# Interface mutations in a minibinder against a Halobacillus helix-turn-helix protein

The starting design was a 90-residue helical minibinder, modelled against a sigma factor-like helix-turn-helix DNA-binding protein from Halobacillus.

Target: MAALSMITKNDAAFYRNMIGLGIKNPQKSKRSPFYNLLKDCNSEEYMRFIKVYKTMQYVLSEREKLVLNKIYGVDSEIEVMINIAKEINVTRERVRQIRYRANVKILRELNRRFETC

Starting design: MINLSEEEFIEEYYGVDGKAAEYFEKQEKFLEKVLKKYALKMSEEELVKEFKEEFLDFAEEVYSDGNEDLKSVLEDLIDDLKIEYKKIKQ

Predicted complex (target, then binder):
């Protein structure tokens, strides 16, 4: 549990705000902070996001971790979902489903650990 | 670094609908039902075996037209099952 001392409540809130935009109706999203995050993998914001992600990976299955690592560029270049789907022999829709369930697992655990104010 | 326009990114990453949420909800309910029925009665290995058998009925009900991703679904659910089983046992 040493990894939990590496992130703060504010780090968790930052992560939740980034991921929350990924669940909203895409037709109404004119700007995505998450998109901007992935465009500059040298930014402090990206490093902060990845710090939270790596700390929370323990809630994920191996396949979920594989998919999110590729989407976020952890241990590999950032990959688009269609290419991830080809690599793991599933449909692109399955990759979206895997991403969704992984995001929910992380957000739930963040809420459990940092919700109390 | 991602090399997509914002429009391409939205299409690529957010999809068109919320079917992922619907499937995940059904999967979680199935997992909870199996755990409630068997977790205190079986070892992890026995539970995984029973879960695979129960999954056949679940898959037929939820993915009636033969989903090409069913192996991926089962693998993810077995991983979830093992995690939740360990929480129940300790």
């Amino acid at each position: 549990m040493a990894a939990l001392s590496m992130i703060t409540k504010n780090d968790a809130a930052f992560y939740r705000n980034m991921i929350g935009l990924g669940i909203k109706n895409p037709q109404k999203s004119k700007r995505s902070p998450f998109y901007n995050l992935l465009k500059d993998c040298n930014s402090e914001e990206y490093m902060r996001f990845i710090k939270v992600y790596k700390t929370m990976q323990y809630v994920l299955s191996e396949r979920e971790k594989l998919v999110l690592n590729k989407i976020y560029g952890v241990d590999s270049e950032i990959e688009v979902m269609i290419n991830i789907a080809k690599e793991i022999n599933v449909t692109r829709e399955r990759v979206r489903q895997i991403r969704y369930r992984a995001n929910v697992k992380i957000l739930r655990e963040l809420n459990r650990r940092f919700e109390t104010c | 670094m991602i090399n997509l326009s914002e429009e391409e990114f939205i299409e690529e990453y957010y999809g068109v609908d919320g079917k992922a949420a619907e499937y995940f909800e059904k999967q979680e309910k199935f997992l909870e039902k199996v755990l409630k029925k068997y977790a205190l009665k079986m070892s992890e290995e026995e539970l995984v075996k029973e879960f695979k058998e129960e999954f056949l009925d679940f898959a037929e009900e939820v993915y009636s037209d033969g989903n090409e991703d069913l192996k991926s679904v089962l693998e993810d659910l077995i991983d979830d099952l093992k995690i939740e089983y360990k929480k129940i046992k300790q």

Three binder helices met the target. Helix 1 placed F9 against target F34, Y35 and L38, and paired E12 with target R92. Helix 2 rested F24 on target Y100, R101 and V104. Helix 4 presented the acidic D69, E75, D76 and D80 to a basic surface formed by target R63, R94, R101 and K105.

All structures were computed, and the effect of each mutation was inferred from the predicted interface rather than measured. Mutations always refer to the binder, and the parent is the best design at that point.

## 1. E6L/E28R/D79S

In the starting design, E6 contacted target R31, S32 and Y35, E28 formed a salt bridge with target R108, and D79 lay against target S61. E6L/E28R/D79S was predicted to render the binder less potent at binding the target.

L6 lay against target L107 instead, R28 found no stable partner, and S79 only grazed target S61. Reversing a charge beside target R108 plausibly contributed, although no mutation was tested alone.

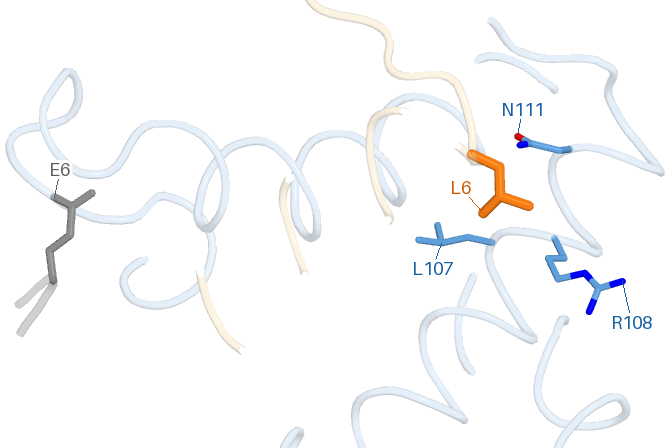
E6L near target L107, R108 and N111, with the old binder laid onto the new pose (old side chain gray, new side chain orange, target residues blue). In every panel, a dashed line is a polar contact in that particular model; the text follows the consensus of the predictions, so the two can differ.

## 2. D76A

D76 formed salt bridges with target R63 and R94. After D76A, the binder showed a large loss in predicted affinity relative to the parent.

The variant could not be placed reliably on the target. Alanine cannot pair with either arginine, which suggested that the carboxylate anchored helix 4.

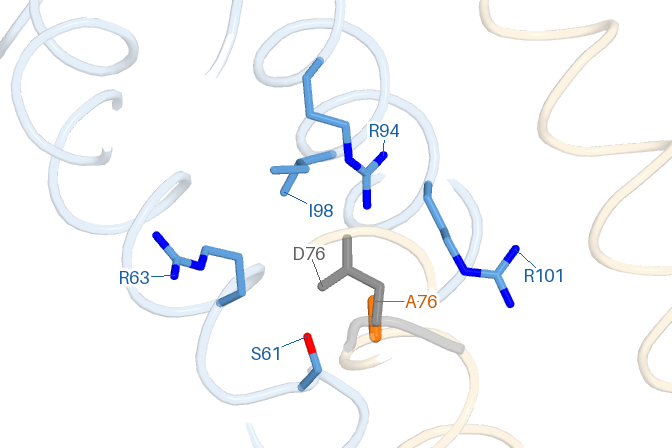
D76A with target S61, R63, R94, I98 and R101.

## 3. E68Q

E68, in the loop before helix 4, made only glancing contact with target T91. The modelled interaction between the target and the E68Q variant benefited, and this design became the parent.

Q68 settled against target T91, while binder I10 lost contact with target P26. A neutral amide is generally cheaper to desolvate than a carboxylate, which may have allowed the closer approach.

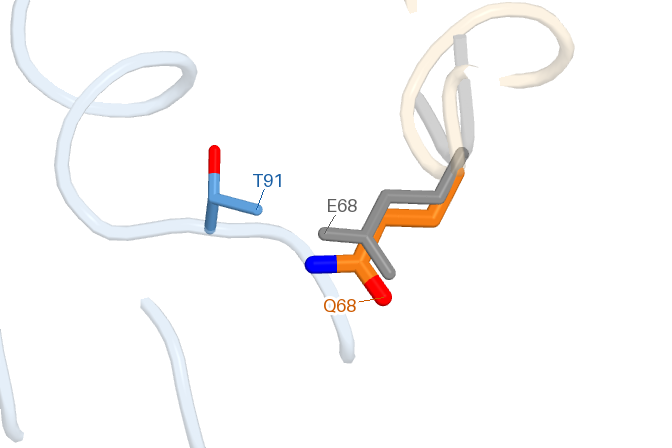
E68Q beside target T91.

## 4. Y13F/D79F/I83R

Y13 lay against target M81 and R99, D79 touched target S61, and I83 had no consistent partner. With Y13F/D79F/I83R, predicted binding went up, and all three mutations joined E68Q in the parent.

F13 contacted target I71 and kept the backbone hydrogen bond to target R99. F79 covered target V59, L60 and S61, and R83 also reached V59. Binder E28 gained a salt bridge with target R101 and binder S72 a hydrogen bond to target R63, although some N-terminal contacts lapsed. Added nonpolar burial around target V59 was a plausible reason, but the individual contributions were not separated.

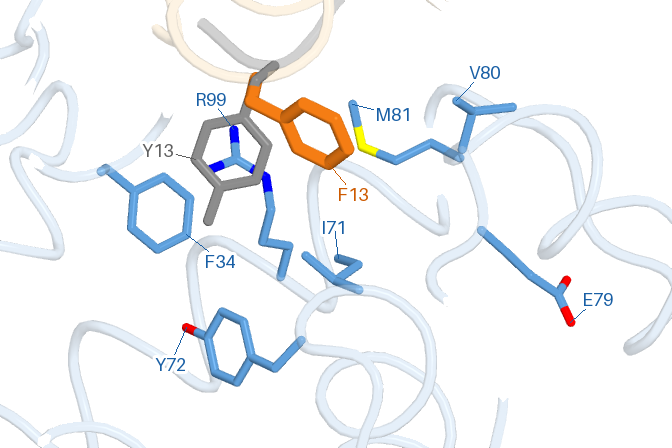
Y13F with target residues including I71, M81 and R99.

## 5. G15Y/D76V/F79L

Loop residue G15 skimmed target R96, D76 engaged target S61, R63 and R94, and F79 covered target V59 to S61. G15Y/D76V/F79L was predicted to make the binder far less potent.

No dependable binding mode emerged. Given the result for D76A, removal of the carboxylate may have been sufficient, leaving the effects of G15Y and F79L unknown.

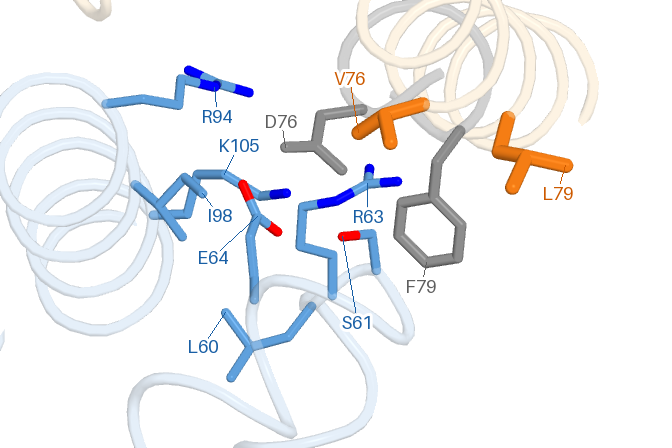
D76V and F79L near target L60, S61, R63 and R94, with the variant laid onto the earlier design's pose.

## 6. Q68S/F79N/D80Q

Q68 rested on target T91 and F79 on target V59 to S61, while D80 paired with target R101 and K105 close to the acidic target E64. After Q68S/F79N/D80Q, computed affinity fell far below that of the parent.

S68 and N79 hardly reached the target, and Q80 offered a hydrogen bond to target K105 in place of the salt bridges. Lost packing and charge pairing probably outweighed any relief of repulsion from target E64.

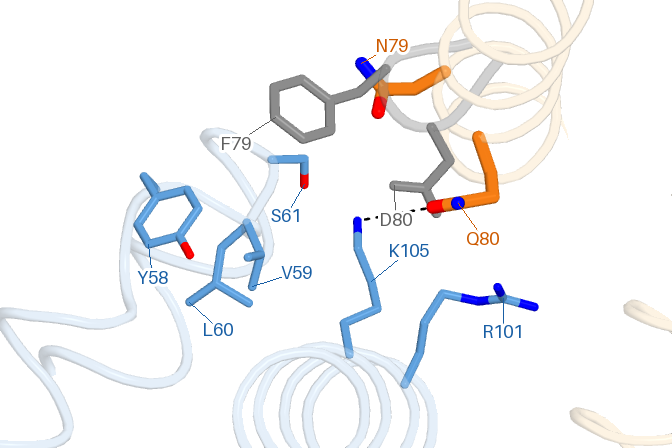
D80Q and F79N with target V59, L60, S61, R101 and K105.

## 7. D76E

Besides bridging target R63 and R94, D76 hydrogen-bonded to target S61 and sat near target E64. The predicted interaction between the target and the D76E variant suffered.

E76 kept the hydrogen bond and remained near target E64, but lost both salt bridges. Negative charge alone thus seemed insufficient, as the extra methylene apparently carried the carboxylate out of position.

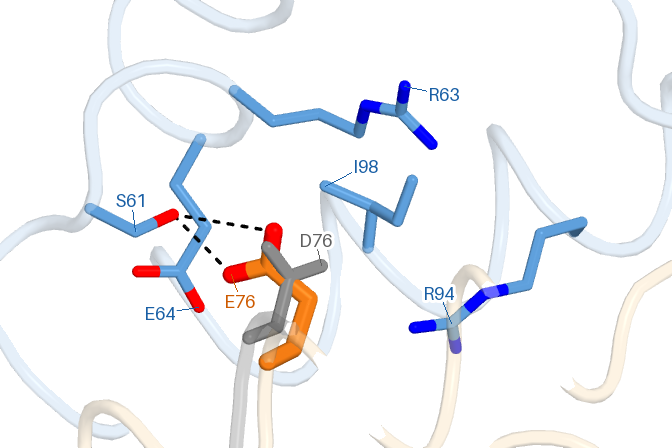
D76E with target S61, R63, E64 and R94.

## 8. F13H

F13 contacted target I71, and its backbone hydrogen-bonded to target R99. With F13H, predicted binding stayed about the same, and the parent was retained.

H13 preserved both interactions, although binder D17 slipped off target Y100. The site appeared to accept a smaller, more polar ring about as readily as a phenyl group.

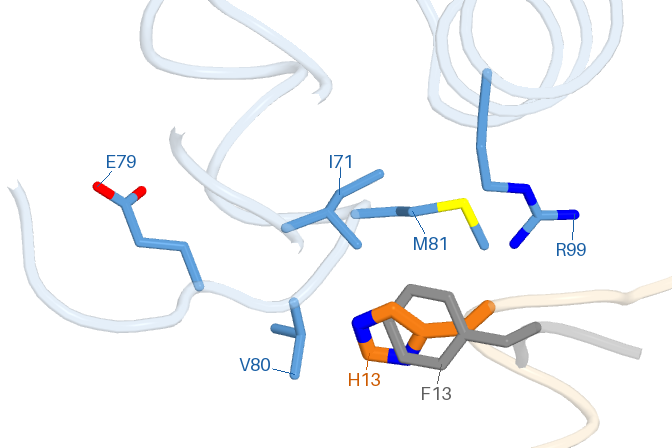
F13H with target I71, M81 and R99.

## 9. R83Q

R83, on helix 4, lay against target V59. R83Q rendered the binder much less potent in the prediction.

Q83 only brushed target Y58 and V59. Binder D80 no longer pressed against target K105, and binder E28 lost its salt bridge with target R101. Arginine's long chain and flat guanidinium group may have provided packing that glutamine could not.

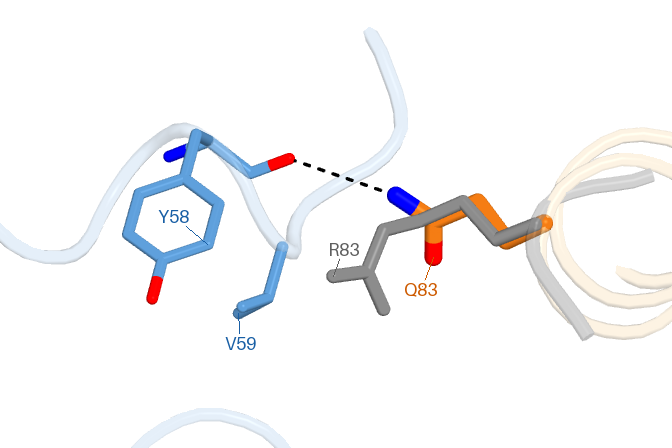
R83Q beside target Y58 and V59.

## 10. E6W/K19M/R83K

E6 touched target Y35, K19 on helix 2 grazed target E93, and R83 rested on target V59. After E6W/K19M/R83K, the binder showed a large drop in expected affinity.

W6 spread across the target loop at K28, S29, K30 and S32 and also met target Y35, whereas M19 had no lasting contact. K83 scarcely reached target V59, and binder F79 lost that residue too. The tryptophan's broader footprint did not rescue the design, and weakened packing at target V59 was one possible cause.

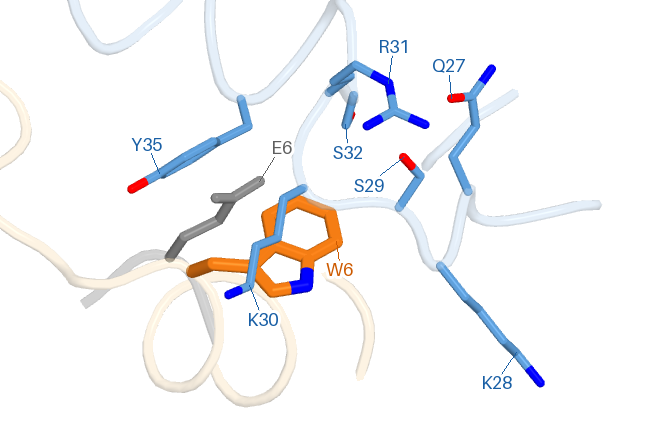
E6W with target Q27 to S32 and Y35.

## 11. M1R/E6I/E12W

M1 lightly touched target E77 and I78, and E6 contacted target Y35. E12 formed a salt bridge with target R92 and hydrogen bonds with target M81 and R96. The modelled interaction with the M1R/E6I/E12W variant suffered severely.

The binder shifted, leaving R1 and W12 without stable partners and I6 against target L107. Binder F9 left target F34 and Y35. Loss of the polar network around E12 may have released helix 1, although the other mutations could have contributed.

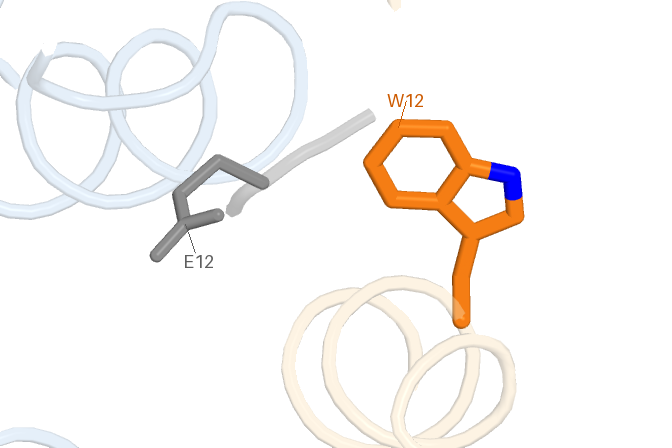
E12W, with the old binder laid onto the new pose and no target residue close enough to be drawn.

## 12. E6G/Q27K/L31I

E6 lay against target Y35, while on helix 2, Q27 hydrogen-bonded to target R101 and L31 just reached it. With E6G/Q27K/L31I, predicted binding went down sharply.

The pose was too uncertain for contacts to explain the result. On general grounds, glycine could have destabilized helix 1, and lysine could have been repelled by target R101.

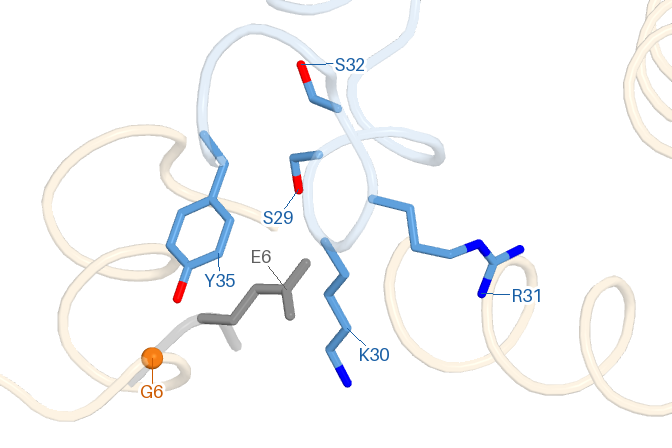
E6G with target S29 to S32 and Y35.

## 13. V73D

V73, on helix 4, made nonpolar contact with target R94. V73D was predicted to leave the binder less potent than the parent.

D73 did form salt bridges with target R63 and R94, but binder Q68 lost target T91, and binder D17 lost target R99 and Y100. The new ion pairs may not have repaid the cost of burying another carboxylate beside arginines already paired with binder D76.

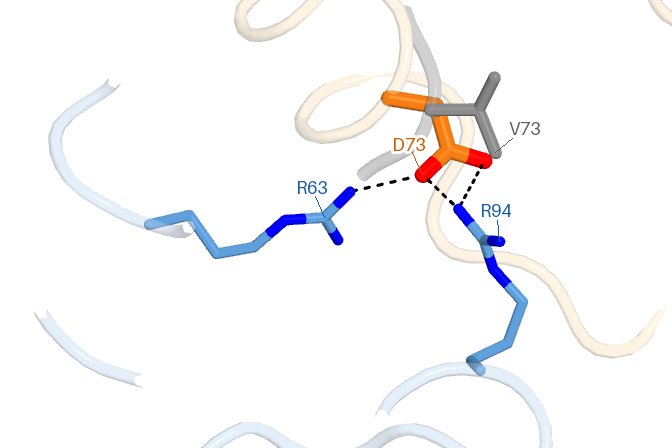
V73D with target R63 and R94.

## 14. E12R

The E12 side chain paired with target R92 and accepted a hydrogen bond from the backbone of target M81. After E12R, the binder showed a steep loss in computed affinity.

R12 merely lay against target V80, a contact that binder L4 gave up. Arginine can neither accept that hydrogen bond through its side chain nor form a salt bridge with target R92, which likely explained the loss.

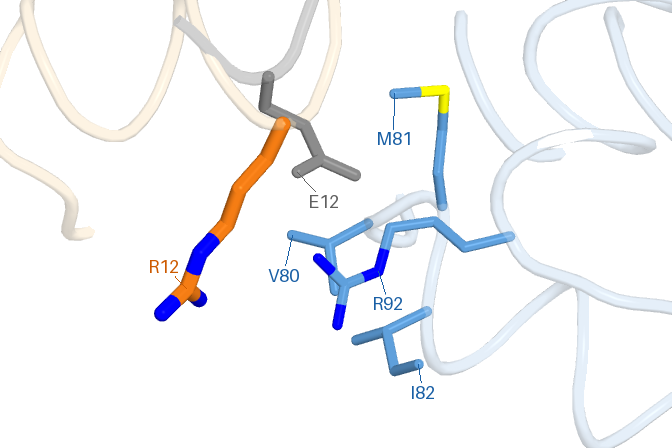
E12R with target V80, M81, I82 and R92.

## 15. D69E

D69 hydrogen-bonded to both the backbone and side chain of target T91 and touched target R94. The predicted interaction between the target and the D69E variant weakened.

E69 additionally reached target V90 and kept the backbone hydrogen bond, but lost the one to the threonine hydroxyl. Binder Q68 also left target T91. The shorter aspartate seemed the better fit for this target loop.

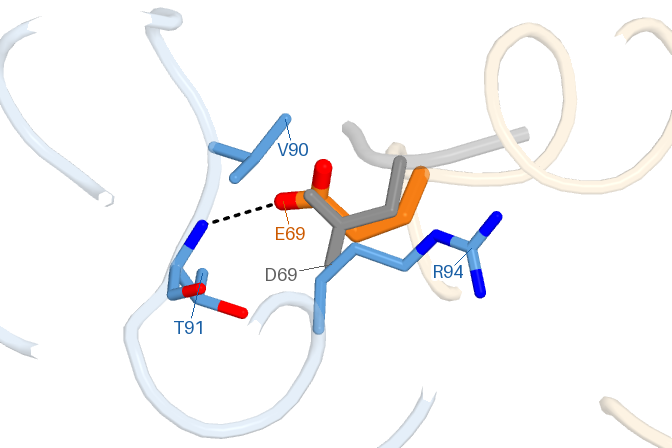
D69E with target V90, T91 and R94.

## 16. D17E

D17, in the loop between helices 1 and 2, formed a salt bridge with target R99 and lay against target Y100. With D17E, modelled binding went down markedly.

E17 still touched target Y100 but lost the salt bridge, and the backbone hydrogen bond to target R99 moved from binder F13 to E12. The longer side chain probably misplaced the charge.

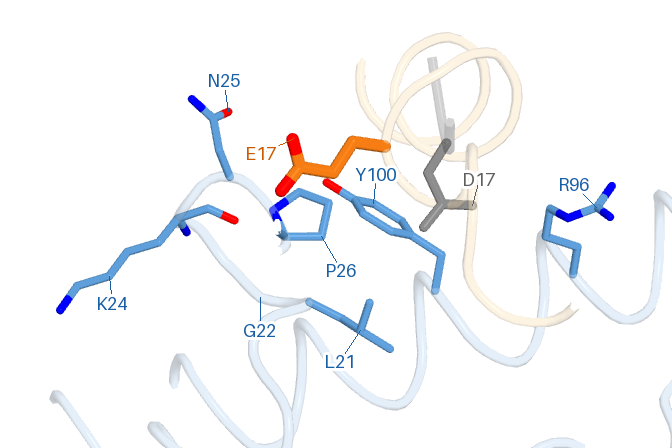
D17E with target residues including P26, R96 and Y100.

## 17. I10V/F24K/D69M

I10 made marginal contact with target S29, F24 rested on target Y100, R101 and V104, and D69 hydrogen-bonded to target T91. I10V/F24K/D69M was predicted to render the binder far less potent.

The complex could not be modelled with confidence. F24K put a positive charge where a ring had met target R101, and D69M removed a hydrogen-bonding carboxylate. Either might have been responsible.

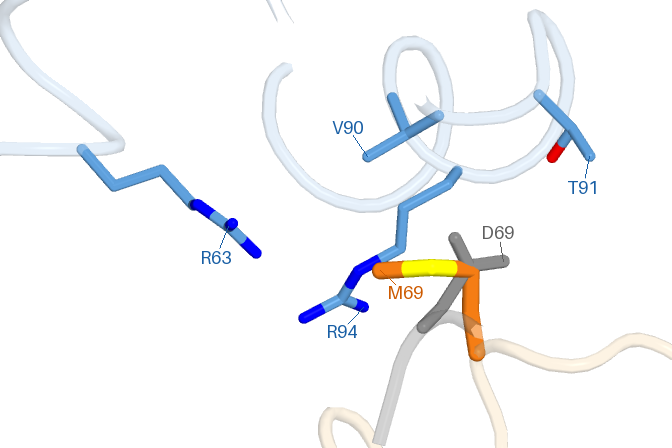
D69M with target R63, V90, T91 and R94.

## 18. R83Y

In the parent, R83 shared target V59 with binder F79. After R83Y, the binder showed a large loss in predicted affinity.

Y83 only skimmed target Y58, V59 and E109. The pose moved, and binder Q27 and E28 lost their polar contacts with target R101. Since glutamine and lysine had also lost their hold on target V59, arginine's shape and reach seemed more important than bulk or charge alone.

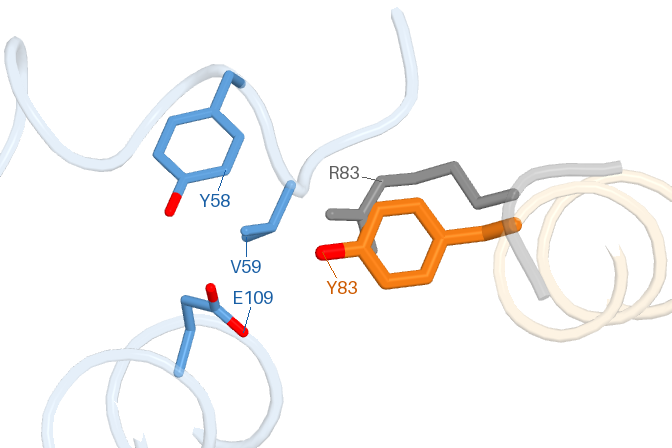
R83Y with target Y58, V59 and E109.

## The resulting design and the target's preferences

Design 4 was the best overall. It carried Y13F/E68Q/D79F/I83R and was predicted to bind far better than the starting design, with a confidently modelled interface.

Final sequence: MINLSEEEFIEEFYGVDGKAAEYFEKQEKFLEKVLKKYALKMSEEELVKEFKEEFLDFAEEVYSDGNQDLKSVLEDLIFDLKREYKKIKQ

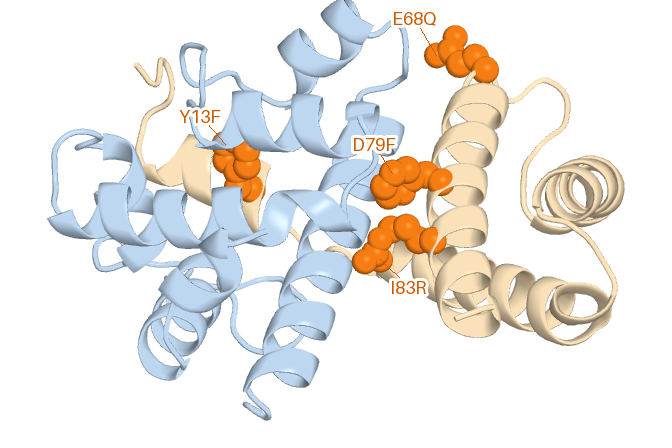
The whole final complex, with the target pale blue, the binder pale orange and side chains that differ from the start as orange spheres.

The predictions favored precisely placed acids on the binder: D76 between target R63 and R94, D17 at target R99, D69 at target T91, and E12 at target R92 and the M81 backbone. Aspartate was preferred to glutamate at binder positions 17, 69 and 76. Binder E28 and D80 added salt bridges, although they were changed only alongside other residues.

Around these acids, the predictions favored close packing, with neutral Q68 on target T91 and R83 on target V59. The best design also placed F9, F24 and F79 on nonpolar parts of the target, though none was tested alone. Binder position 13 accepted phenylalanine or histidine.

The predictions disfavored removing, reversing or lengthening the anchoring acids, replacing R83, and exchanging the nonpolar V73 for another acid. Despite the target's basic surface, they favored acids of matching reach, flanked by snug packing, over additional negative charge.